# Recognizing a Mixed Polar and Nonpolar Surface on FtsE

A binder at this site must cover nonpolar side chains while accommodating the charged and hydrogen-bonding groups among them. The target is FtsE, a cell division ATP-binding protein from Raoultella, and the binder is a 93-residue minibinder. Every verdict on binding here rests on computed structures, with nothing measured.

Target sequence: MTNAPTAVPHIELTHIGKAYPNGVRALQDINLTIHQGEIFGIIGRSGAGKSTLLRLFNRLESADSGEIIIHGEPTRRYAPAQLRDLRRRVAMIFQHFNLMSTKTVAQNVELPLKMAGVPRDERRRRVDEMLELVGLSALRDSWPSQLSGGQKQRTGIARALVTQPEILLCDEATSALDPENTYAVLALLREINQRLGLTIILITHEMDVIRTLCDRVAVLEQGKIIEQGEVWQIFGNPQHEVTRSMTGTLHHARPGEPEALAAGRQVVTLHFDGSSGREPNLQQIAGLLGAQASLLSSSCEHIQGRTIGQIRVRLAQPLDLAALRQHGWVADRFTLGTEVIA

Starting binder, the first baseline: EEYPDGSFKVIDDGNSITLEKEIKESDNISQFFWANEDILILVTIYVFDGQVKVFVQDVEVPPDSKKEVPSEDYIATWKLEGNKVIIRIEKKS

Co-folded model of the target and the binder:
């Protein structure tokens, strides 16, 4: 049995290029497949082309070259009516929520249905279902001024989803929120994805958001995708220098700091890139390194069921290389200073 | 007169709406619903490198010109004054 059927393409970009008359090459040879029902992250530094790419997903901008394919159908020659139909199936949420202050929560969520001419009784049913999904049923008759920032965001999400779109685009949707509200919104988006099978495309400059929510990620730099893959792979074994910089402390010692010795004793770094799929066993690690070994630092995360990061240990006795050969499988890589030793 | 939470101002006279938004370097896409007894609209504002596009009910409105918006017989115009986008929507008749 193959697992390929769960990876059905939803949006495919092939050889996409976009340049503006002012000479800006916003995108260069973009190749990307986003699968149905996945949460896909796009991350990059300011000016990397994220905004241009966002505009291509709902075809509010056209590409100069290449093809945008949705559900297997090329969109290059869509008529204006087909483009409007596409835009109705692609909802967007943004950093700022433009809720009408003179409408209740329920009335705000209702607006897209009212615009679509949905009858009142059906509008009421669909709004109530959506408020239950986002956890706002008790606040249906409340006014936006009575809501926290997180509750306003949930109202905006409900409004975007009430028409049952196929794709949700999130453009920096949490960047204006404090950490507590950010995590709550990310958890809600995961729940929506799981319950509705909704394809979510999340565009952000924050790696923490990618780590927390996304299934796969593409790293955009200077109009190019420089790296893409499963989130655990990008964090565990980043290949491009820019990607390594963006994944931060999980894979960087401080510059100039990987010492082979501390206080005259060897310092070994155990690296976990997630490739084995095995969880590190602390007892086996201690057995390999010795009872008197000291932990100097650790930076490890569990990403998509894989341990990613490193630990640095000062040994009480010189490392037994024969034991390392026999039991080195307890980590994915070992280094002494900068030298790989297993 | 009312305006939404955020970075812009709305003047609602019942049969017409004026929306004003200051353009910032961080802006990309903004969407805005507005509803009163006679008007129900969605406005989308795109900003890129000082260039602005405005859509009303998913119909692009050219700058400095009147555009009839289908289905509700709205007339929409917009202009850029310095760093401020000013959008006017009125129900015809």
């Amino acid at each position: 049995m193959t697992n390929a059927p769960t990876a059905v393409p939803h949006i495919e970009l092939t050889h996409i290029g976009k340049a503006y008359p002012n000479g800006v090459r916003a995108l260069q040879d973009i190749n990307l497949t986003i699968h149905q029902g996945e949460i896909f992250g796009i991350i990059g530094r300011s000016g990397a082309g994220k905004s241009t790419l966002l505009r291509l997903f709902n075809r509010l901008e056209s590409a100069d070259s290449g093809e945008i394919i949705i559900h297997g159908e090329p969109t290059r020659r869509y008529a204006p009516a087909q483009l409007r139909d596409l835009r109705r199936r692609v909802a967007m949420i943004f950093q700022h929520f433009n809720l009408m202050s003179t409408k209740t929560v329920a009335q705000n969520v209702e607006l897209p249905l009212k615009m679509a001419g949905v009858p009142r009784d059906e509008r009421r049913r669909r709004v109530d279902e959506m408020l239950e999904l986002v956890g706002l049923s008790a606040l249906r008759d409340s006014w936006p001024s009575q809501l926290s920032g997180g509750q306003k965001q949930r109202t905006g999400i409900a409004r975007a989803l009430v028409t049952q779109p196929e794709i949700l685009l999130c453009d920096e949707a949490t960047s204006a929120l404090d950490p507590e509200n950010t995590y709550a919104v990310l958890a809600l988006l995961r729940e929506i994805n799981q319950r509705l099978g909704l394809t979510i495309i999340l565009i952000t400059h924050e790696m923490d958001v990618i780590r927390t929510l996304c299934d796969r990620v593409a790293v955009l730099e200077q109009g190019k995708i420089i790296e893409q893959g499963e989130v655990w792979q990008i964090f565990g074994n980043p290949q491009h220098e820019v990607t390594r910089s963006m994944t931060g402390t999980l894979h960087h010692a401080r510059p100039g700091e990987p010492e082979a010795l501390a206080a005259g004793r060897q310092v070994v770094t155990l690296h976990f890139d997630g490739s084995s799929g095995r969880e590190p066993n602390l007892q086996q690690i201690a057995g390999l390194l010795g009872a008197q070994a000291s932990l100097l630092s650790s930076s490890c995360e569990h990403i998509q069921g894989r341990t990613i990061g490193q630990i640095r240990v000062r040994l009480a006795q010189p490392l037994d290389l024969a034991a390392l050969r026999q039991h080195g499988w307890v980590a994915d890589r070992f280094t002494l200073g900068t030298e790989v030793i297993a | 007169e009312e305006y939404p939470d955020g970075s812009f101002k709305v003047i609602d006279d019942g049969n017409s709406i004026t929306l004003e938004k200051e353009i910032k370097e961080s802006d990309n896409i903004s969407q805005f619903f507005w509803a009163n007894e006679d008007i129900l609209i969605l406005v989308t504002i795109y900003v890129f490198d000082g260039q602005v596009k405005v859509f009303v009910q998913d119909v692009e409105v050219p700058p400095d010109s009147k555009k009839e918006v289908p289905s509700e017989d709205y007339i929409a115009t917009w202009k850029l004054e310095g760093n401020k986008v000013i959008i006017r929507i009125e129900k015809k008749s």

## Round 1: F33K+F48Q

Binder F33 packs against target L111, P112, M115 and R159, and binder F48 against target Y20 and R55. The variant is predicted to engage the target far less strongly than the baseline, and no reliable pose emerges. Lysine beside a nonpolar patch and an arginine is a plausible cause, although two rings are lost at once.

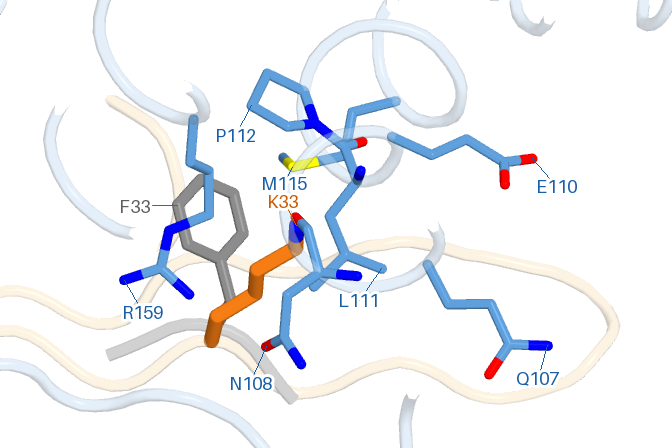
F33K laid onto the earlier pose near target L111, P112, M115 and R159, with the old side chain gray, the new orange and target residues blue. Only one of the repeated predictions is pictured each time, with dashes for its possible hydrogen bonds; the text follows the consensus of the predictions, so the two can differ.

## Round 2: I29S+Q57N

Binder I29 rests on target L54, M92 and F94, while Q57 grazes target M115. According to the prediction, this variant binds better, and it becomes the baseline.

S29 retains only F94, and N57 still grazes M115. Binder N28 loses its hydrogen bond to target R55, but D49 forms a salt bridge with that arginine. Binder K53 bonds to the target's L60 backbone, and Y3 meets target M100. The smaller serine may let the binder settle differently, though neither mutation is tested alone.

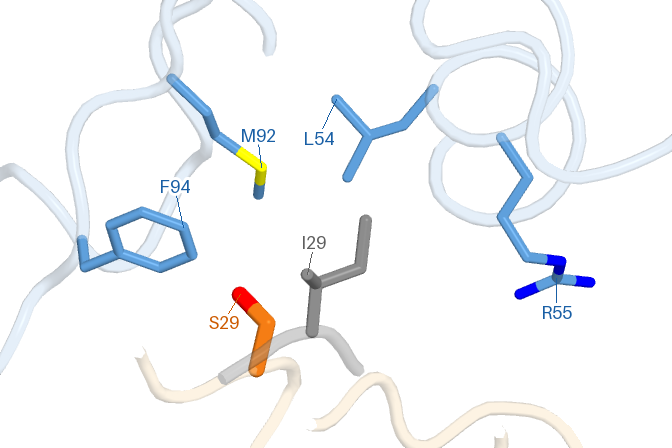
I29S with target L54, R55, M92 and F94.

## Round 3: E2V+A35L

Binder E2 has no lasting contact, and A35 packs against target M100. Predicted affinity is compromised. V2 also makes no lasting contact, while L35 only brushes M100 and K103. Leucine may be too bulky to sit as alanine does, and new hydrogen bonds from binder N28 and S29 to target Q95 do not compensate.

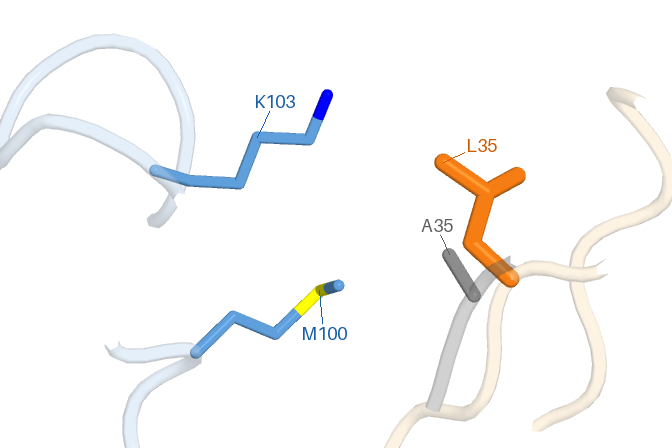
A35L with target M100 and K103.

## Round 4: F8W+D58P

Binder F8 lies against target N98, and D58 forms a salt bridge with target R88. The modelled variant engages much less strongly. Neither new residue holds a contact, and the pose shifts, gaining bonds to target H96 and D171 but losing binder Q31's bond to N98. The lost charge pair, proline's rigidity or tryptophan's bulk could each contribute.

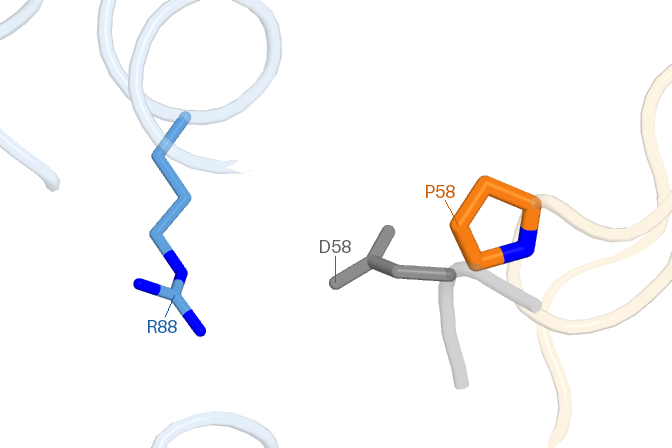
D58P with target R88.

## Round 5: Q31F+T44N

Binder Q31 and T44 both touch target F94, and Q31 also makes a backbone hydrogen bond to target N98. The prediction has this variant binding far worse, with no dependable pose. A rigid ring at 31 may crowd the surface, or the more polar N44 may suit F94 poorly.

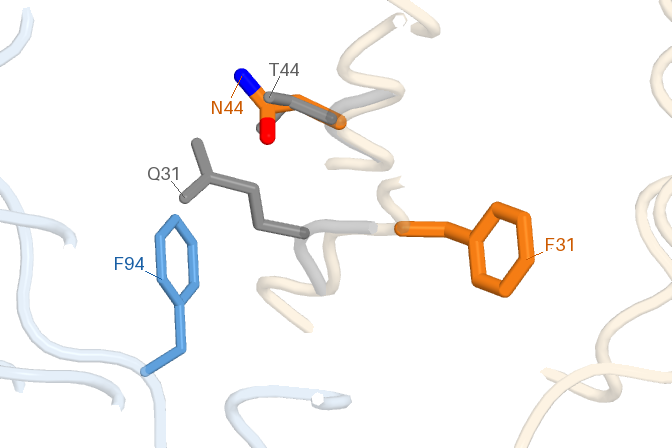
Q31F+T44N laid onto the earlier pose beside target F94.

## Round 6: F8I+I41V

Binder F8 contacts target N98, while I41 skims target M115. Predicted affinity is essentially unaltered, so the baseline stays. I8 leaves N98, and V41 still skims M115. The salt bridges to target R55 and R88 disappear as binder F48 and D49 gain packing on target Y20. Neither bridge, nor the ring at 8, appears indispensable.

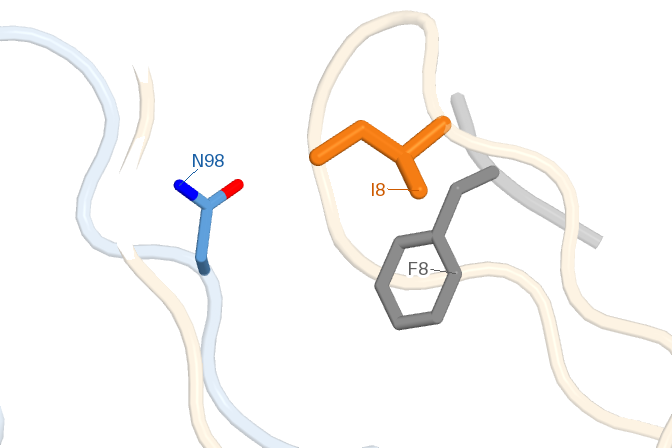
F8I with target N98.

## Round 7: I41H+T44R

Binder I41 lies at the fringe of target M115, and T44 sits on target F94. The variant is expected to engage far less strongly. H41 makes no lasting contact, R44 moves to target L60, and the bonds from binder D49 and K53 vanish. A long, charged side chain probably fits badly where compact threonine meets an aromatic ring, though H41 may share the blame.

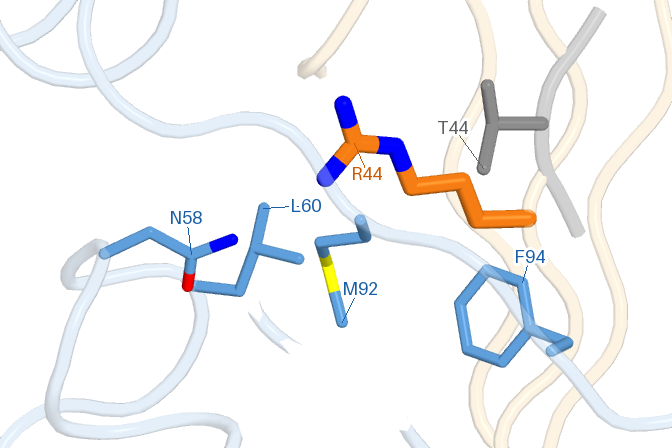
T44R with target N58, L60, M92 and F94.

## Round 8: Q31Y+F48R

Binder Q31 meets target F94 and N98, and F48 lies along target R55. Predicted binding is far worse, and the pose is unresolved. Arginine at 48 could repel R55, while tyrosine again brings a ring to position 31.

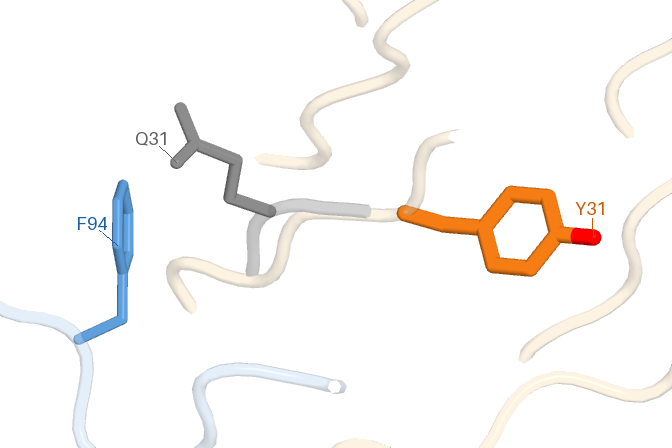
Q31Y laid onto the earlier pose beside target F94.

## Round 9: E2W+F33Y

Binder E2 holds no contact, whereas F33 covers target L111, P112, M115 and R159. Computed affinity is about the same, and neither mutation is kept. W2 finds no steady partner, and Y33 preserves the ring's contacts. This patch seems to accept an added hydroxyl when the aromatic face remains.

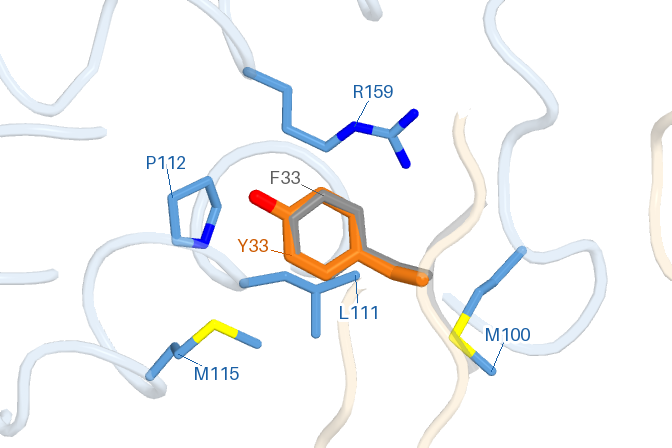
F33Y with target M100, L111, P112, M115 and R159.

## Round 10: Q31H+F48A

Binder Q31 adjoins target F94 and N98, and F48 covers target R55. The variant is modelled as engaging far less strongly, without a credible pose. Alanine removes the ring that could stack on arginine, and even polar histidine may be the wrong shape to replace flexible glutamine.

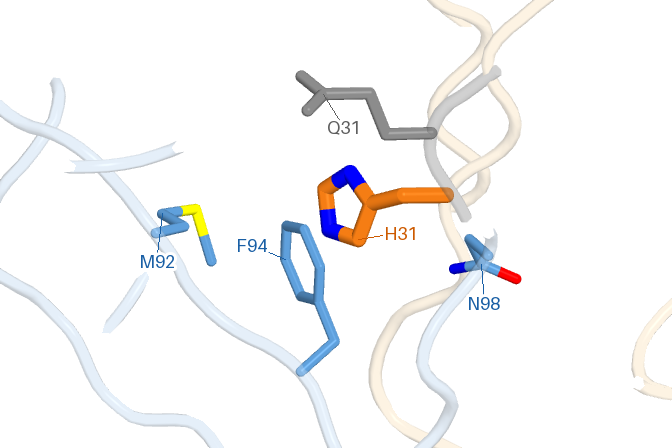
Q31H with target M92, F94 and N98.

## Round 11: F48Y+K53G

Binder F48 packs on target R55, and K53 donates a hydrogen bond to the target's L60 backbone. According to the prediction, binding is far worse. Y48 reaches target Y20 and S51 as well as R55, but G53 touches nothing steadily, and binder F33 loses target P112. Glycine may loosen its strand besides removing the bond, although a penalty from the tyrosine hydroxyl remains possible.

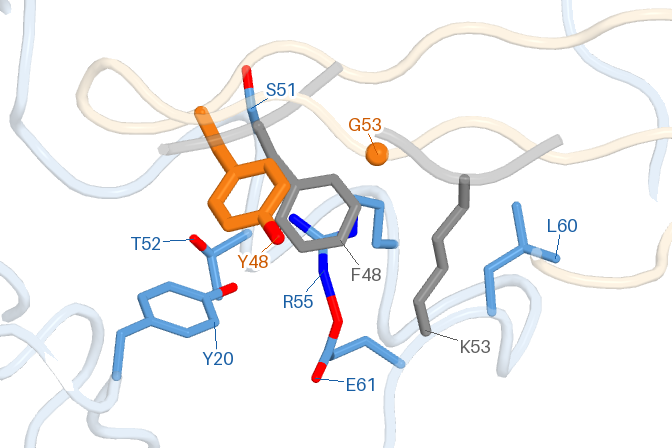
F48Y+K53G with target Y20, S51, R55, L60 and E61.

## Round 12: E2Q+F32Y

Binder E2 has no regular partner, and F32 rests on target N98. Predicted affinity is roughly unchanged, and the baseline holds. Y32 keeps N98, while Q2 packs on target M100 and pairs with the S101 backbone. These extra contacts near the binder's terminus apparently add little.

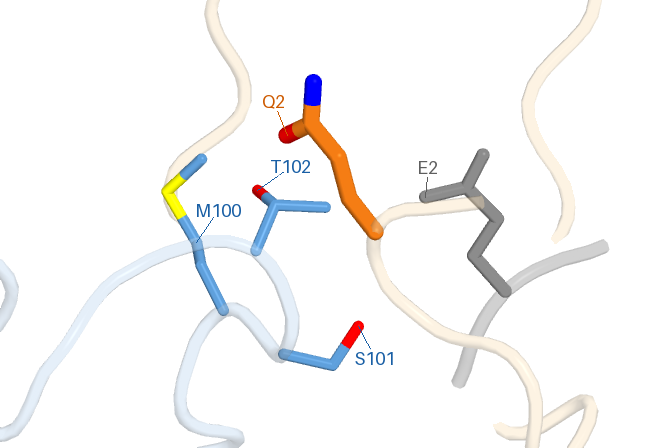
E2Q with target M100, S101 and T102, the old binder laid onto the new pose.

## Round 13: F32I+L40F

Binder F32 touches target N98, and L40 packs against target K114 and M115. The variant is predicted to engage less strongly. I32 retains N98 and F40 adds target L111, but binder A35 loses target M100. The contacts give no clear explanation.

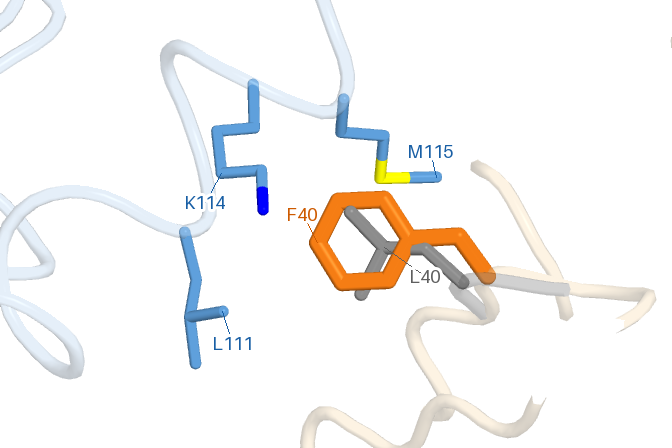
L40F with target L111, K114 and M115.

## Round 14: L40P+Y46I

Binder L40 sits on target K114 and M115, and Y46 on target L60. The prediction shows worse binding. P40 adds target L111 and I46 adds R55, yet binder F33 loses M115, and the D49 and K53 bonds break. Proline may distort its strand, or the ring at 46 may be missed.

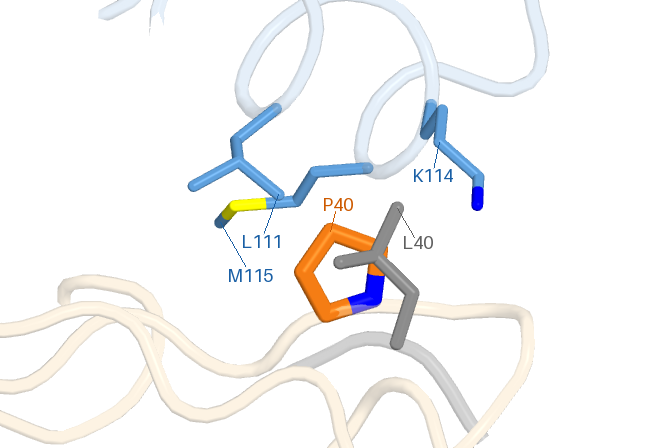
L40P with target L111, K114 and M115.

## Round 15: P4K+L40V

Binder P4 makes no lasting contact, and L40 meets target K114 and M115. Predicted affinity is improved, and both mutations enter the baseline.

K4 has no steady partner, while V40 adds target L111. F40 and P40 did so too, so that contact alone cannot explain the gain. The pose shifts: binder Y3 leaves target L99 and M100, D5 bonds to target N98, and S26 to target Q95. Valine's preference for strands and the removal of proline near D5 could both help.

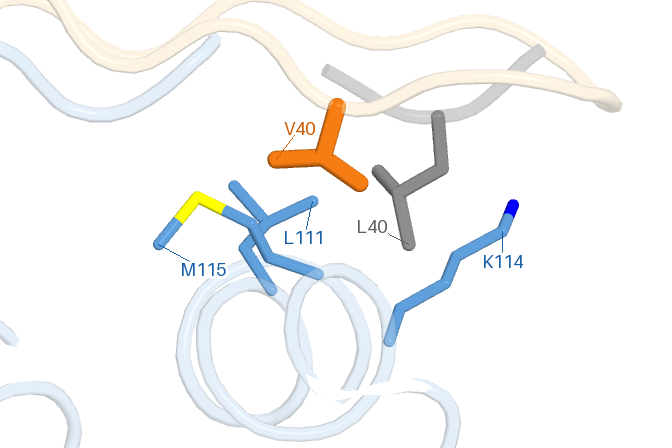
L40V with target L111, K114 and M115.

## The resulting design

The best design carries P4K+I29S+L40V+Q57N. Its predicted binding is far better than the starting binder's, and its interface is modelled with confidence.

Final sequence: EEYKDGSFKVIDDGNSITLEKEIKESDNSSQFFWANEDIVILVTIYVFDGQVKVFVNDVEVPPDSKKEVPSEDYIATWKLEGNKVIIRIEKKS

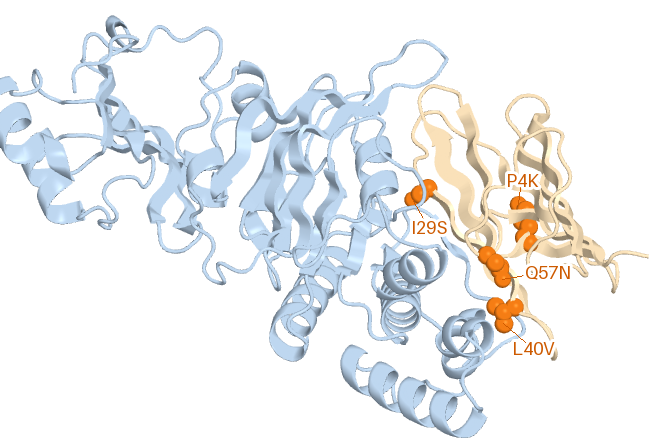
The final complex, with the target pale blue, the binder pale orange and side chains that differ from the start as orange spheres.

## What the target wants

The predictions favor a binder strand paired with the target's backbone at H96 and N98, here through S29 and Q31. Small, polar S29 also bonds to target D171, and flexible Q31 to target R159. Binder D5 and loop residues 26 to 28 extend this polar network.

Packing surrounds that strand. Target L111 and R159 take an aromatic ring at binder position 33, while compact V40 and L42 cover M115. Binder T44 and Y46 meet target F94, F48 lies on Y20 and R55, and K53 pairs with target E61.

The predictions disfavor variants with rings at 31, positive charge at 33, 44 or 48, bulk at 35, proline at 40 or 58, or glycine at 53, and no replacement of F48 is favored. Because every mutation came with a partner, these cautions are inferences from pairs. Added contacts alone are a poor guide to predicted affinity.